User: A cysteine sits in a loop at the binding site of this target, a DUF7793 domain-containing protein from Saprospira. The binder is a nanobody.

Target sequence: MQAKNYQKERIELASCTIYWSYNSAILEQVIHEHYTVQIEDAKEIDQTIARMAVARGQAVYHLADIRQIKGGTVEARRKFSADFPSCVRAVALLVSGAVSRLLGNFLIQLSHADIPIQLFVDREEAIDWLLEQKSKQQ

Starting nanobody: QVQLVESGGGLVQAGDSLRLSCAASGRTSSLVFMGWFRQAPGKERERVASIIVKEGVTDYADSVKGRFTISRDNAKRTLYLQMNTLKPEDTAVYYCAAEDSDGNDYWGQGTQVTVSS

Folding the sequences together gives this model.
Amino acid sequence: MQAKNYQKERIELASCTIYWSYNSAILEQVIHEHYTVQIEDAKEIDQTIARMAVARGQAVYHLADIRQIKGGTVEARRKFSADFPSCVRAVALLVSGAVSRLLGNFLIQLSHADIPIQLFVDREEAIDWLLEQKSKQQ
Amino acid sequence: QVQLVESGGGLVQAGDSLRLSCAASGRTSSLVFMGWFRQAPGKERERVASIIVKEGVTDYADSVKGRFTISRDNAKRTLYLQMNTLKPEDTAVYYCAAEDSDGNDYWGQGTQVTVSS
Repeated sequence: MQAKNYQKERIELASCTIYWSYNSAILEQVIHEHYTVQIEDAKEIDQTIARMAVARGQAVYHLADIRQIKGGTVEARRKFSADFPSCVRAVALLVSGAVSRLLGNFLIQLSHADIPIQLFVDREEAIDWLLEQKSKQQ
Repeated sequence: QVQLVESGGGLVQAGDSLRLSCAASGRTSSLVFMGWFRQAPGKERERVASIIVKEGVTDYADSVKGRFTISRDNAKRTLYLQMNTLKPEDTAVYYCAAEDSDGNDYWGQGTQVTVSS
């Protein structure tokens, strides 16, 4: 009873691109190259995820691609660590170099969320893990 | 477990308004999504309106946008659908639905709405 249209829905924000993939099983977010995420971006991202989820009536298994991120302000990192939209059931953080790995580990260590959050360097492993999280919800 | 009971359906004339209610009982604190679906004879069930319980974010099918409003009274654990400017095309059985944090779906039995021209 998922989306009846298989076409990807793609939303462009100042900070990132967000779209459904894998037959709407995964919500992918790609942070723009060299972007520093501000608190306003963090709020806009949460609102966008919530709207995309409610439009489909679907929980979100979130692939956050931060491989090209420049950073996040203290306020933005605190917000992401403190809460996620209630529709988000798991987060895979896709990282590449030492900077993004340190940022990703920082976000996980400070997270207060009750949902699974994990780092990956391999996109396919991140996707497989998210699909496994989805199957456990059934 | 969650149980959903719809009420408020009936026979009305085109242009009228009607308010549907859905009383939720049981383990309702775990609900993440709620919504209204409808099914007309010979057609597939379609989503009418949805809400994320905690954040209150809503979405509507294009066919009802501007005419229908979904809302929730958290204290009463009741979901509402205010249906204004009703059309014969709105005739259907309306179902209340919910999904909890574990991914379980719950459905009401449905309430008939009939709009005469």

How do they meet?

Model: That cysteine, the target's C87, lies against the nanobody's V32, F33 and I52. CDR2 covers the target helix around A50 to A55 and hydrogen bonds to its S86, while CDR3 meets its R89. Numbering runs sequentially along each chain, not by an antibody scheme. All structures and binding effects here are predictions from modelled interfaces, not measurements.

User: What do the nanobody substitutions V57→L and D102→N do?

Model: They are predicted to destabilize the complex, so the starting design stays. V57 in CDR2 rests on the target's A50 and R51, and D102 in CDR3 grazes its Q137. The variant has no reliable pose, leaving no new contacts to explain why such mild changes hurt.

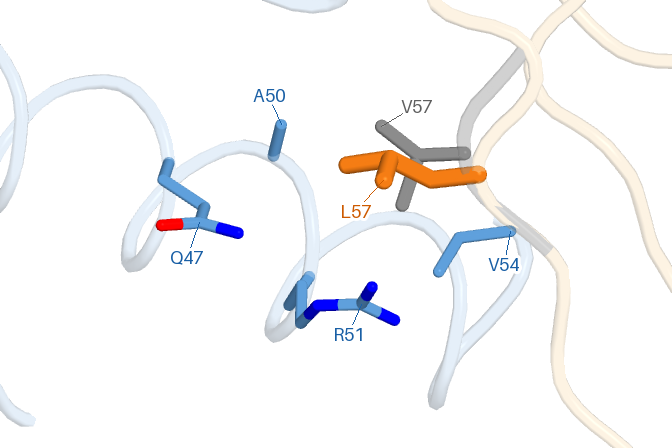
V57→L near the target's A50, R51 and V54, with the old side chain gray, the new one orange and target residues blue. Only one of the repeated predictions is pictured each time, with dashes for its possible hydrogen bonds; the description keeps to bonds found in a majority of the models.

User: And F33→L with G103→H?

Model: This pair is predicted to destabilize the complex greatly and is dropped. The CDR1 ring of F33 lies against the target's A53, Q58, A59 and C87, while G103 in CDR3 skirts its R89 and Q137. The variant cannot be placed with confidence. Branched leucine may fit poorly, or histidine may crowd the loop.

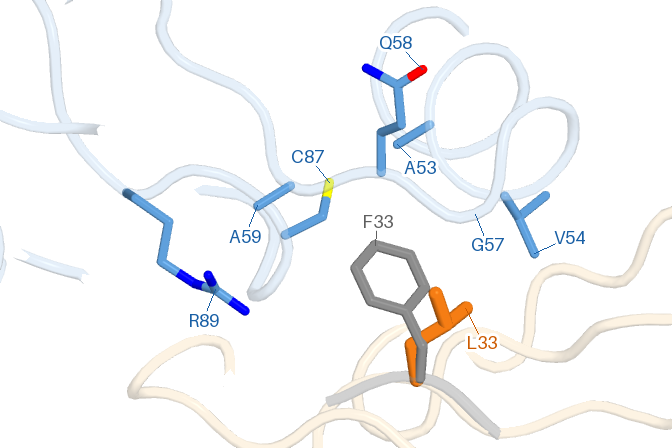
F33→L overlaid on the earlier pose, near the target's A53, Q58, A59 and C87.

User: What about V57→W and D102→H?

Model: Predicted stability is about unchanged, and the starting design remains. W57 keeps contact with the target's R51 but trades A50 for Q47, and H102 only brushes the target's tail. The nanobody's D59 gains a hydrogen bond to the target's Q7. Position 57 evidently has room for a large ring.

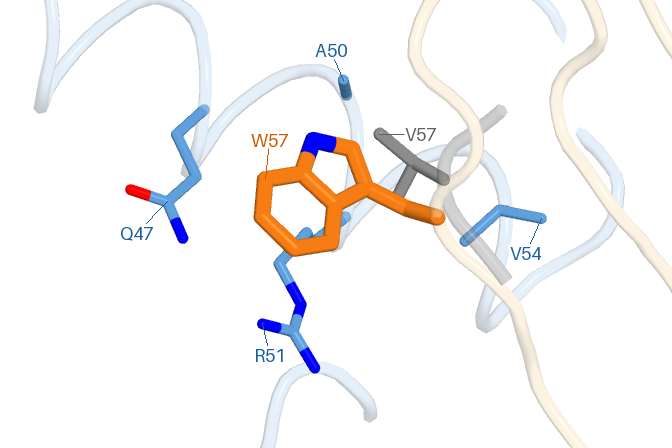
V57→W beside the target's Q47, A50, R51 and V54.

User: How does a step with K54→S and T58→P fare?

Model: It is predicted to destabilize the complex and is not kept. In CDR2, K54 leans on the target's S86, and T58 just reaches its V54. The new pose is uncertain. Serine has less reach than lysine and proline constrains the backbone, so either could be responsible.

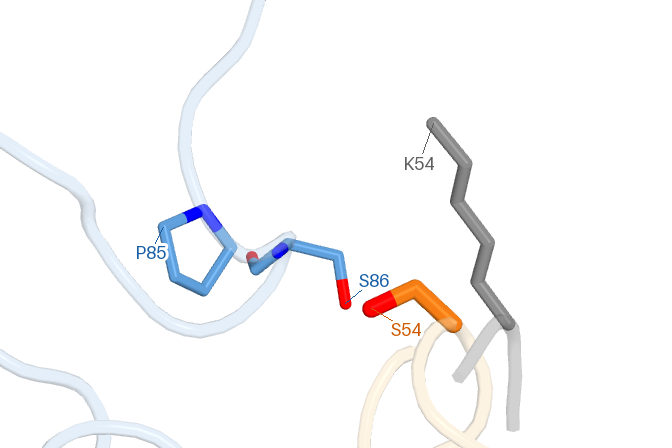
K54→S overlaid on the earlier pose, by the target's P85 and S86.

User: What happens with V32→M and F33→T?

Model: A large destabilization is predicted, so both are discarded. Both original CDR1 residues touch the target's C87, and no dependable pose emerges without them. Short, polar threonine probably covers less of that surface than phenylalanine, though methionine at 32 may also interfere.

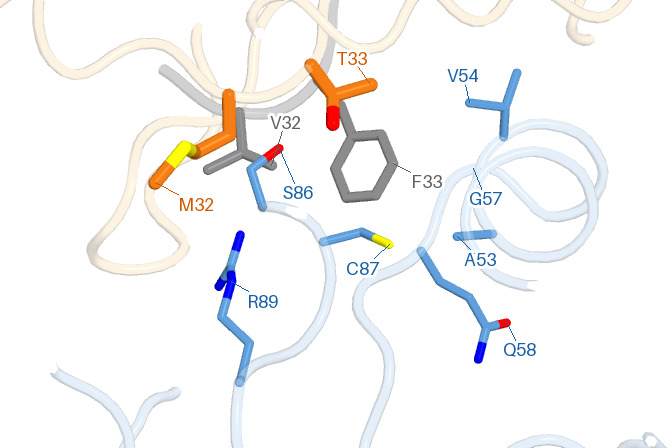
F33→T and V32→M near the target's A53, Q58, S86 and C87.

User: And K54→A with D102→E?

Model: These are predicted to destabilize the complex sharply and are set aside. Alanine removes most of the side chain resting on the target's S86, while glutamate extends an acid near its Q137. With no trustworthy pose, the cause stays open, although this step again pairs a shorter residue 54 with a loss.

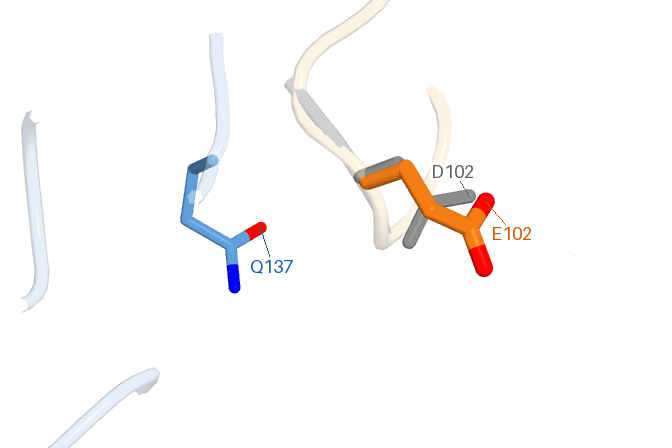
D102→E overlaid on the earlier pose, near the target's Q137.

User: What do D102→Y and G103→W give?

Model: The prediction is a much less stable complex, and the starting design holds. The original residues make only glancing contact around the target's R89 and Q137, and the variant has no convincing placement. Adjacent large rings may crowd CDR3, or the loop may need glycine's flexibility.

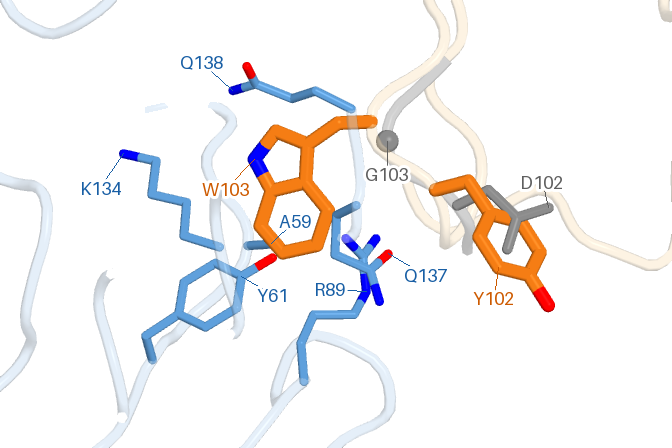
G103→W and D102→Y overlaid on the earlier pose, near the target's Y61, R89, K134 and Q137.

User: How about F33→Y and G103→D?

Model: Together they are predicted to destabilize the complex severely, so neither is retained. Tyrosine adds a hydroxyl to the ring lying against the target's A53 and C87, and aspartate puts a charge near its R89. The pose becomes unreliable, perhaps from an unsatisfied hydroxyl, perhaps from losing glycine.

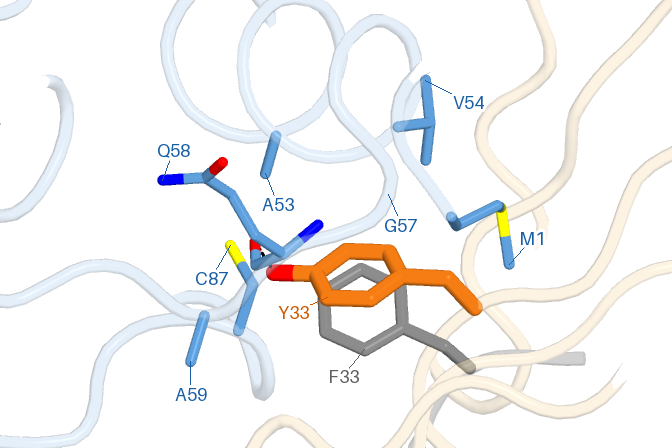
F33→Y near the target's A53, Q58, A59 and C87.

User: And F33→Q with D102→S?

Model: Again a steep drop in stability is predicted, and the pair is rejected. Glutamine brings a polar amide to the target's A53, A59 and C87, and no firm pose results. Since D102 hardly touches the target, position 33 is the likelier cause, though it is not isolated.

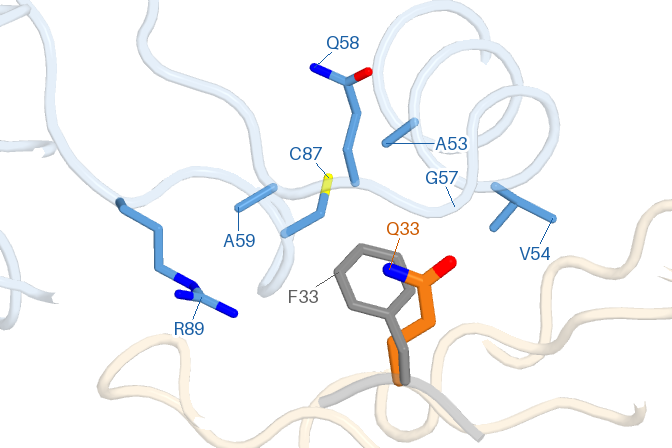
F33→Q near the target's A53, Q58, A59 and C87.

User: What comes of S101→K and D102→N?

Model: They are predicted to stabilize the complex, making this the best design so far. S101 in CDR3 only skims the target's R89 and Q137, whereas K101 hydrogen bonds to R89 through its own backbone. N102 stays peripheral. A better-seated or less acidic loop may explain the gain, but N102 also appears in the first step's loss, so it is no guarantee alone.

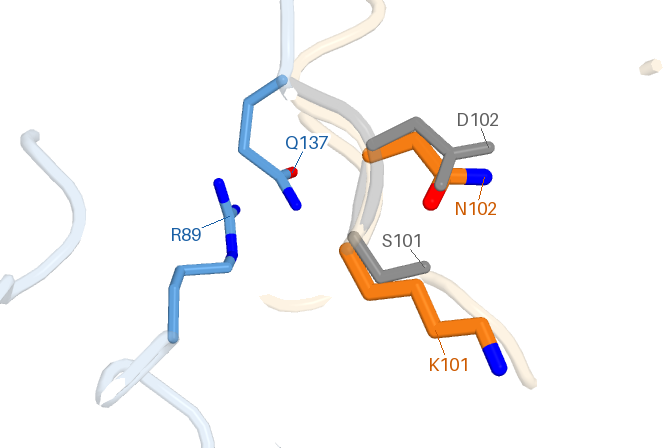
S101→K and D102→N by the target's R89 and Q137.

User: From there, what do S50→V, K54→Y and V57→D do?

Model: The trio is predicted to destabilize the complex heavily and is not carried forward. These CDR2 positions originally meet the target's V54, S86 and A50–R51 respectively, and the variant has no clear pose. Aspartate may be costly against nonpolar helix surface despite the nearby arginine, but the other substitutions are suspects too.

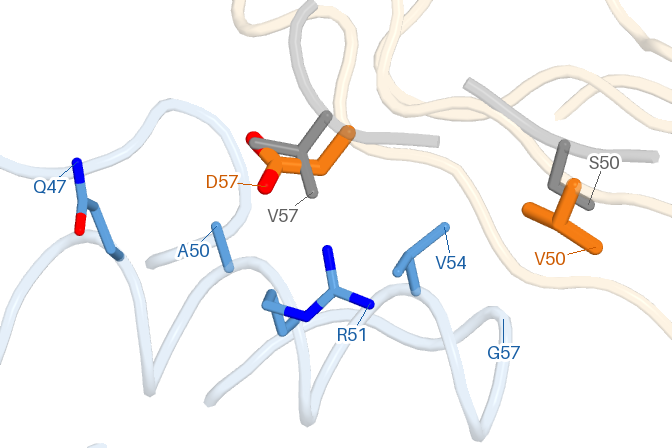
V57→D and S50→V near the target's A50, R51 and V54.

User: And K101→E with N102→D?

Model: A major destabilization is predicted, so K101 and N102 stay. Without a reliable pose, the backbone bond to the target's R89 cannot be traced. The variant is simply the starting sequence with glutamate at 101, suggesting that an acid is unwelcome there in an already acidic loop.

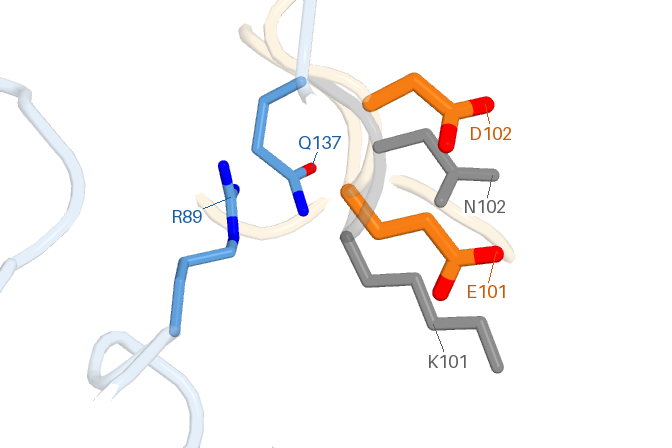
K101→E and N102→D by the target's R89 and Q137.

User: What about F33→T, I51→D and I52→M?

Model: These are predicted to leave the complex far less stable and are abandoned. F33 and I52 both contact the target's C87, with I52 also covering its A50 and V54. The variant's placement is unresolved. I51 scarcely meets the target but usually points into a nanobody's core, where aspartate could disturb the fold.

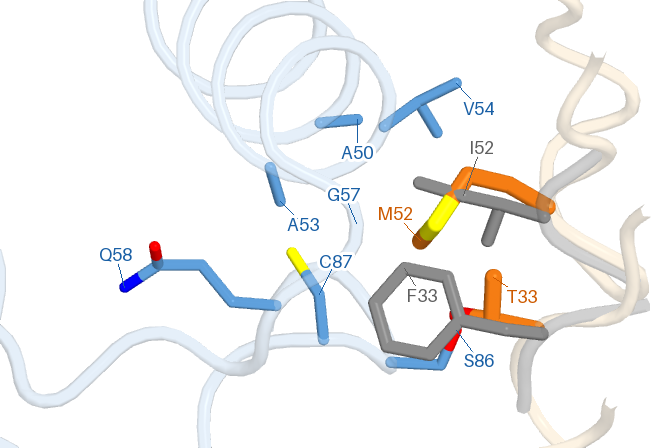
I52→M and F33→T near the target's A50, A53, V54 and C87.

User: How do F33→M, V57→L and E99→D fare?

Model: They are predicted to stabilize the complex and become part of the best design so far. M33 keeps the target's A53 and Q58, exchanging A59 and C87 for V54 and G57. L57 adds the target's V54 to A50 and R51. In CDR3, D99 preserves the salt bridge to the target's R89, though K101 loses its backbone bond there. Fuller nonpolar coverage of the helix may be the reason, but leucine also features in the first step's loss, and no substitution earns sole credit.

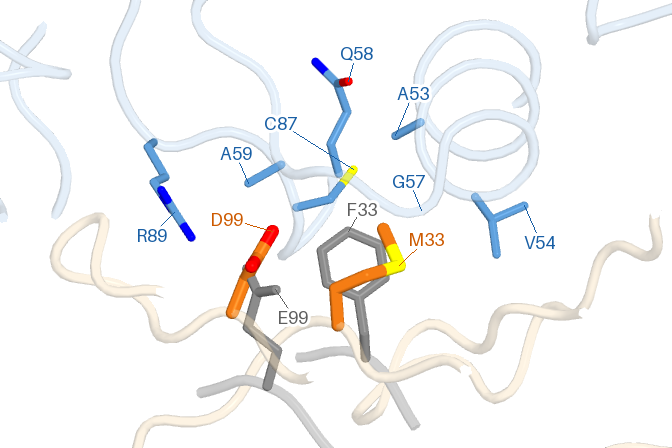
F33→M and E99→D near the target's A53, V54, Q58 and R89.

User: And D59→L, K101→W and N102→S?

Model: This set is predicted to destabilize the complex markedly, and none of it is kept. D59 in CDR2 sits against the target's V54 and A55, while K101 and N102 lightly touch its R89 and Q137. No credible pose remains. Leucine gives up hydrogen bonding and tryptophan adds bulk, but their effects cannot be separated.

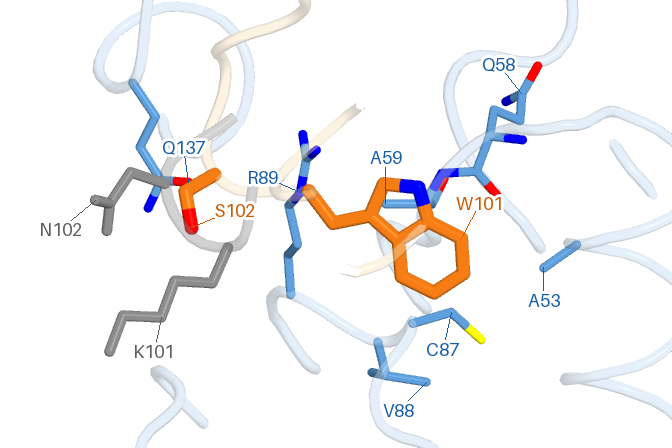
K101→W and N102→S overlaid on the earlier pose, near the target's A59, C87, R89 and Q137.

User: What do L57→V and N102→D do?

Model: Reverting both is predicted to destabilize the complex greatly, so L57 and N102 remain. V57 still meets the target's A50 and R51 but no longer its V54, and D102 grazes its Q137 as asparagine does. Lost packing and restored negative charge may both matter, though these small contact changes hardly explain so large a drop.

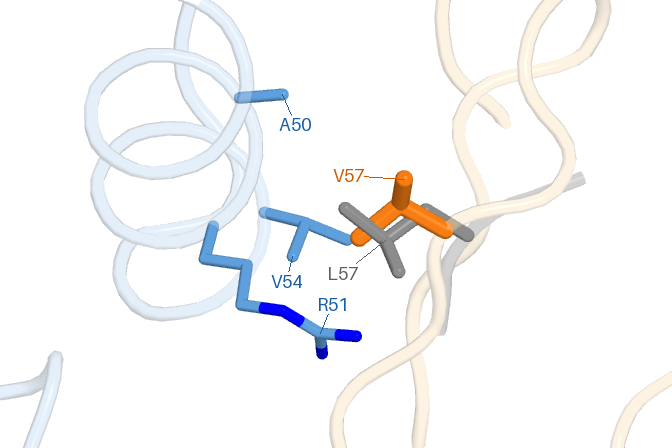
L57→V beside the target's A50, R51 and V54.

User: What about D100→E and N104→Q?

Model: They are predicted to stabilize the complex greatly, giving a new best design so far. Each lengthens a CDR3 side chain by one carbon with little local change: E100 retains the backbone hydrogen bond to the target's R89, and Q104 stays at the fringe. Elsewhere, the nanobody's V32 regains the target's C87, and its D99 swaps the R89 salt bridge for packing against the target's A59 and a hydrogen bond to that residue's backbone. The benefit is probably indirect, through a reseated loop.

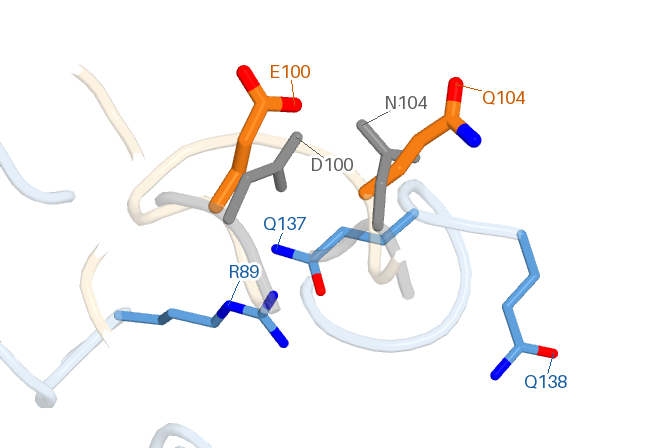
N104→Q and D100→E near the target's R89, Q137 and Q138.

User: And M33→Q with G103→N?

Model: The predicted result is a strongly destabilized complex, so M33 and G103 are retained. Methionine lies along the target's A53, V54, G57 and Q58, and the variant has no well-defined pose. Glutamine is similar in length but polar, which may suit that surface poorly. Losing glycine near the target's R89 could equally be the cause.

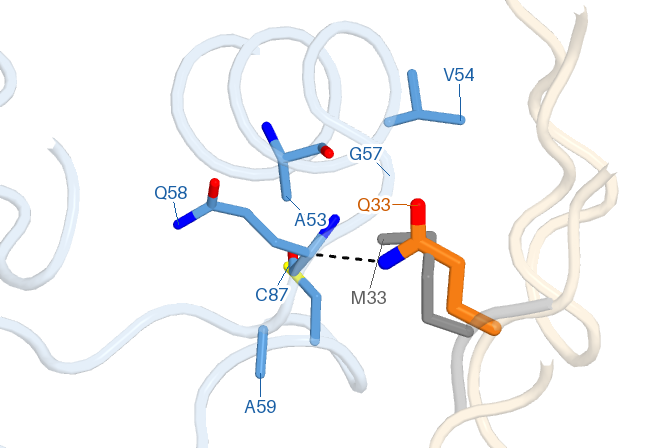
M33→Q near the target's A53, V54, G57 and Q58.

User: Which design is best overall, and what does this target want?

Model: The best carries F33→M, V57→L, E99→D, D100→E, S101→K, D102→N and N104→Q. Its modelled interface is confident, and it is predicted to form a far more stable complex than the start.

Final nanobody: QVQLVESGGGLVQAGDSLRLSCAASGRTSSLVMMGWFRQAPGKERERVASIIVKEGLTDYADSVKGRFTISRDNAKRTLYLQMNTLKPEDTAVYYCAADEKNGQDYWGQGTQVTVSS

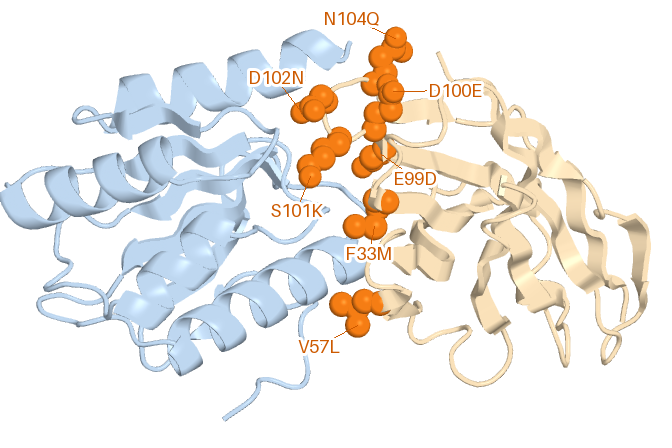
The whole final complex, with the target pale blue, the nanobody pale orange and side chains that differ from the start as orange spheres.

The predictions favor nonpolar side chains over the target's A50–V54 helix face and C87, supplied by the nanobody's V32, M33, I52 and L57. Polar groups surround them. The nanobody's K54 rests on the target's S86 and its E55 hydrogen bonds there, while its R47 and S50 bond to the helix backbone and its D59 to the target's Q7.

In CDR3, they favor precisely placed polar residues. D99 bonds to the backbone of the target's A59, while the E100 backbone and the D105 carboxylate hold the target's R89. K101 forms a salt bridge with the target's D114, whose backbone also bonds to the nanobody's N102.

They disfavor an acid at 101, polar residues or leucine at 33, and replacing K54 or G103. Because substitutions always come in combination, these are patterns to avoid more than verdicts on single residues.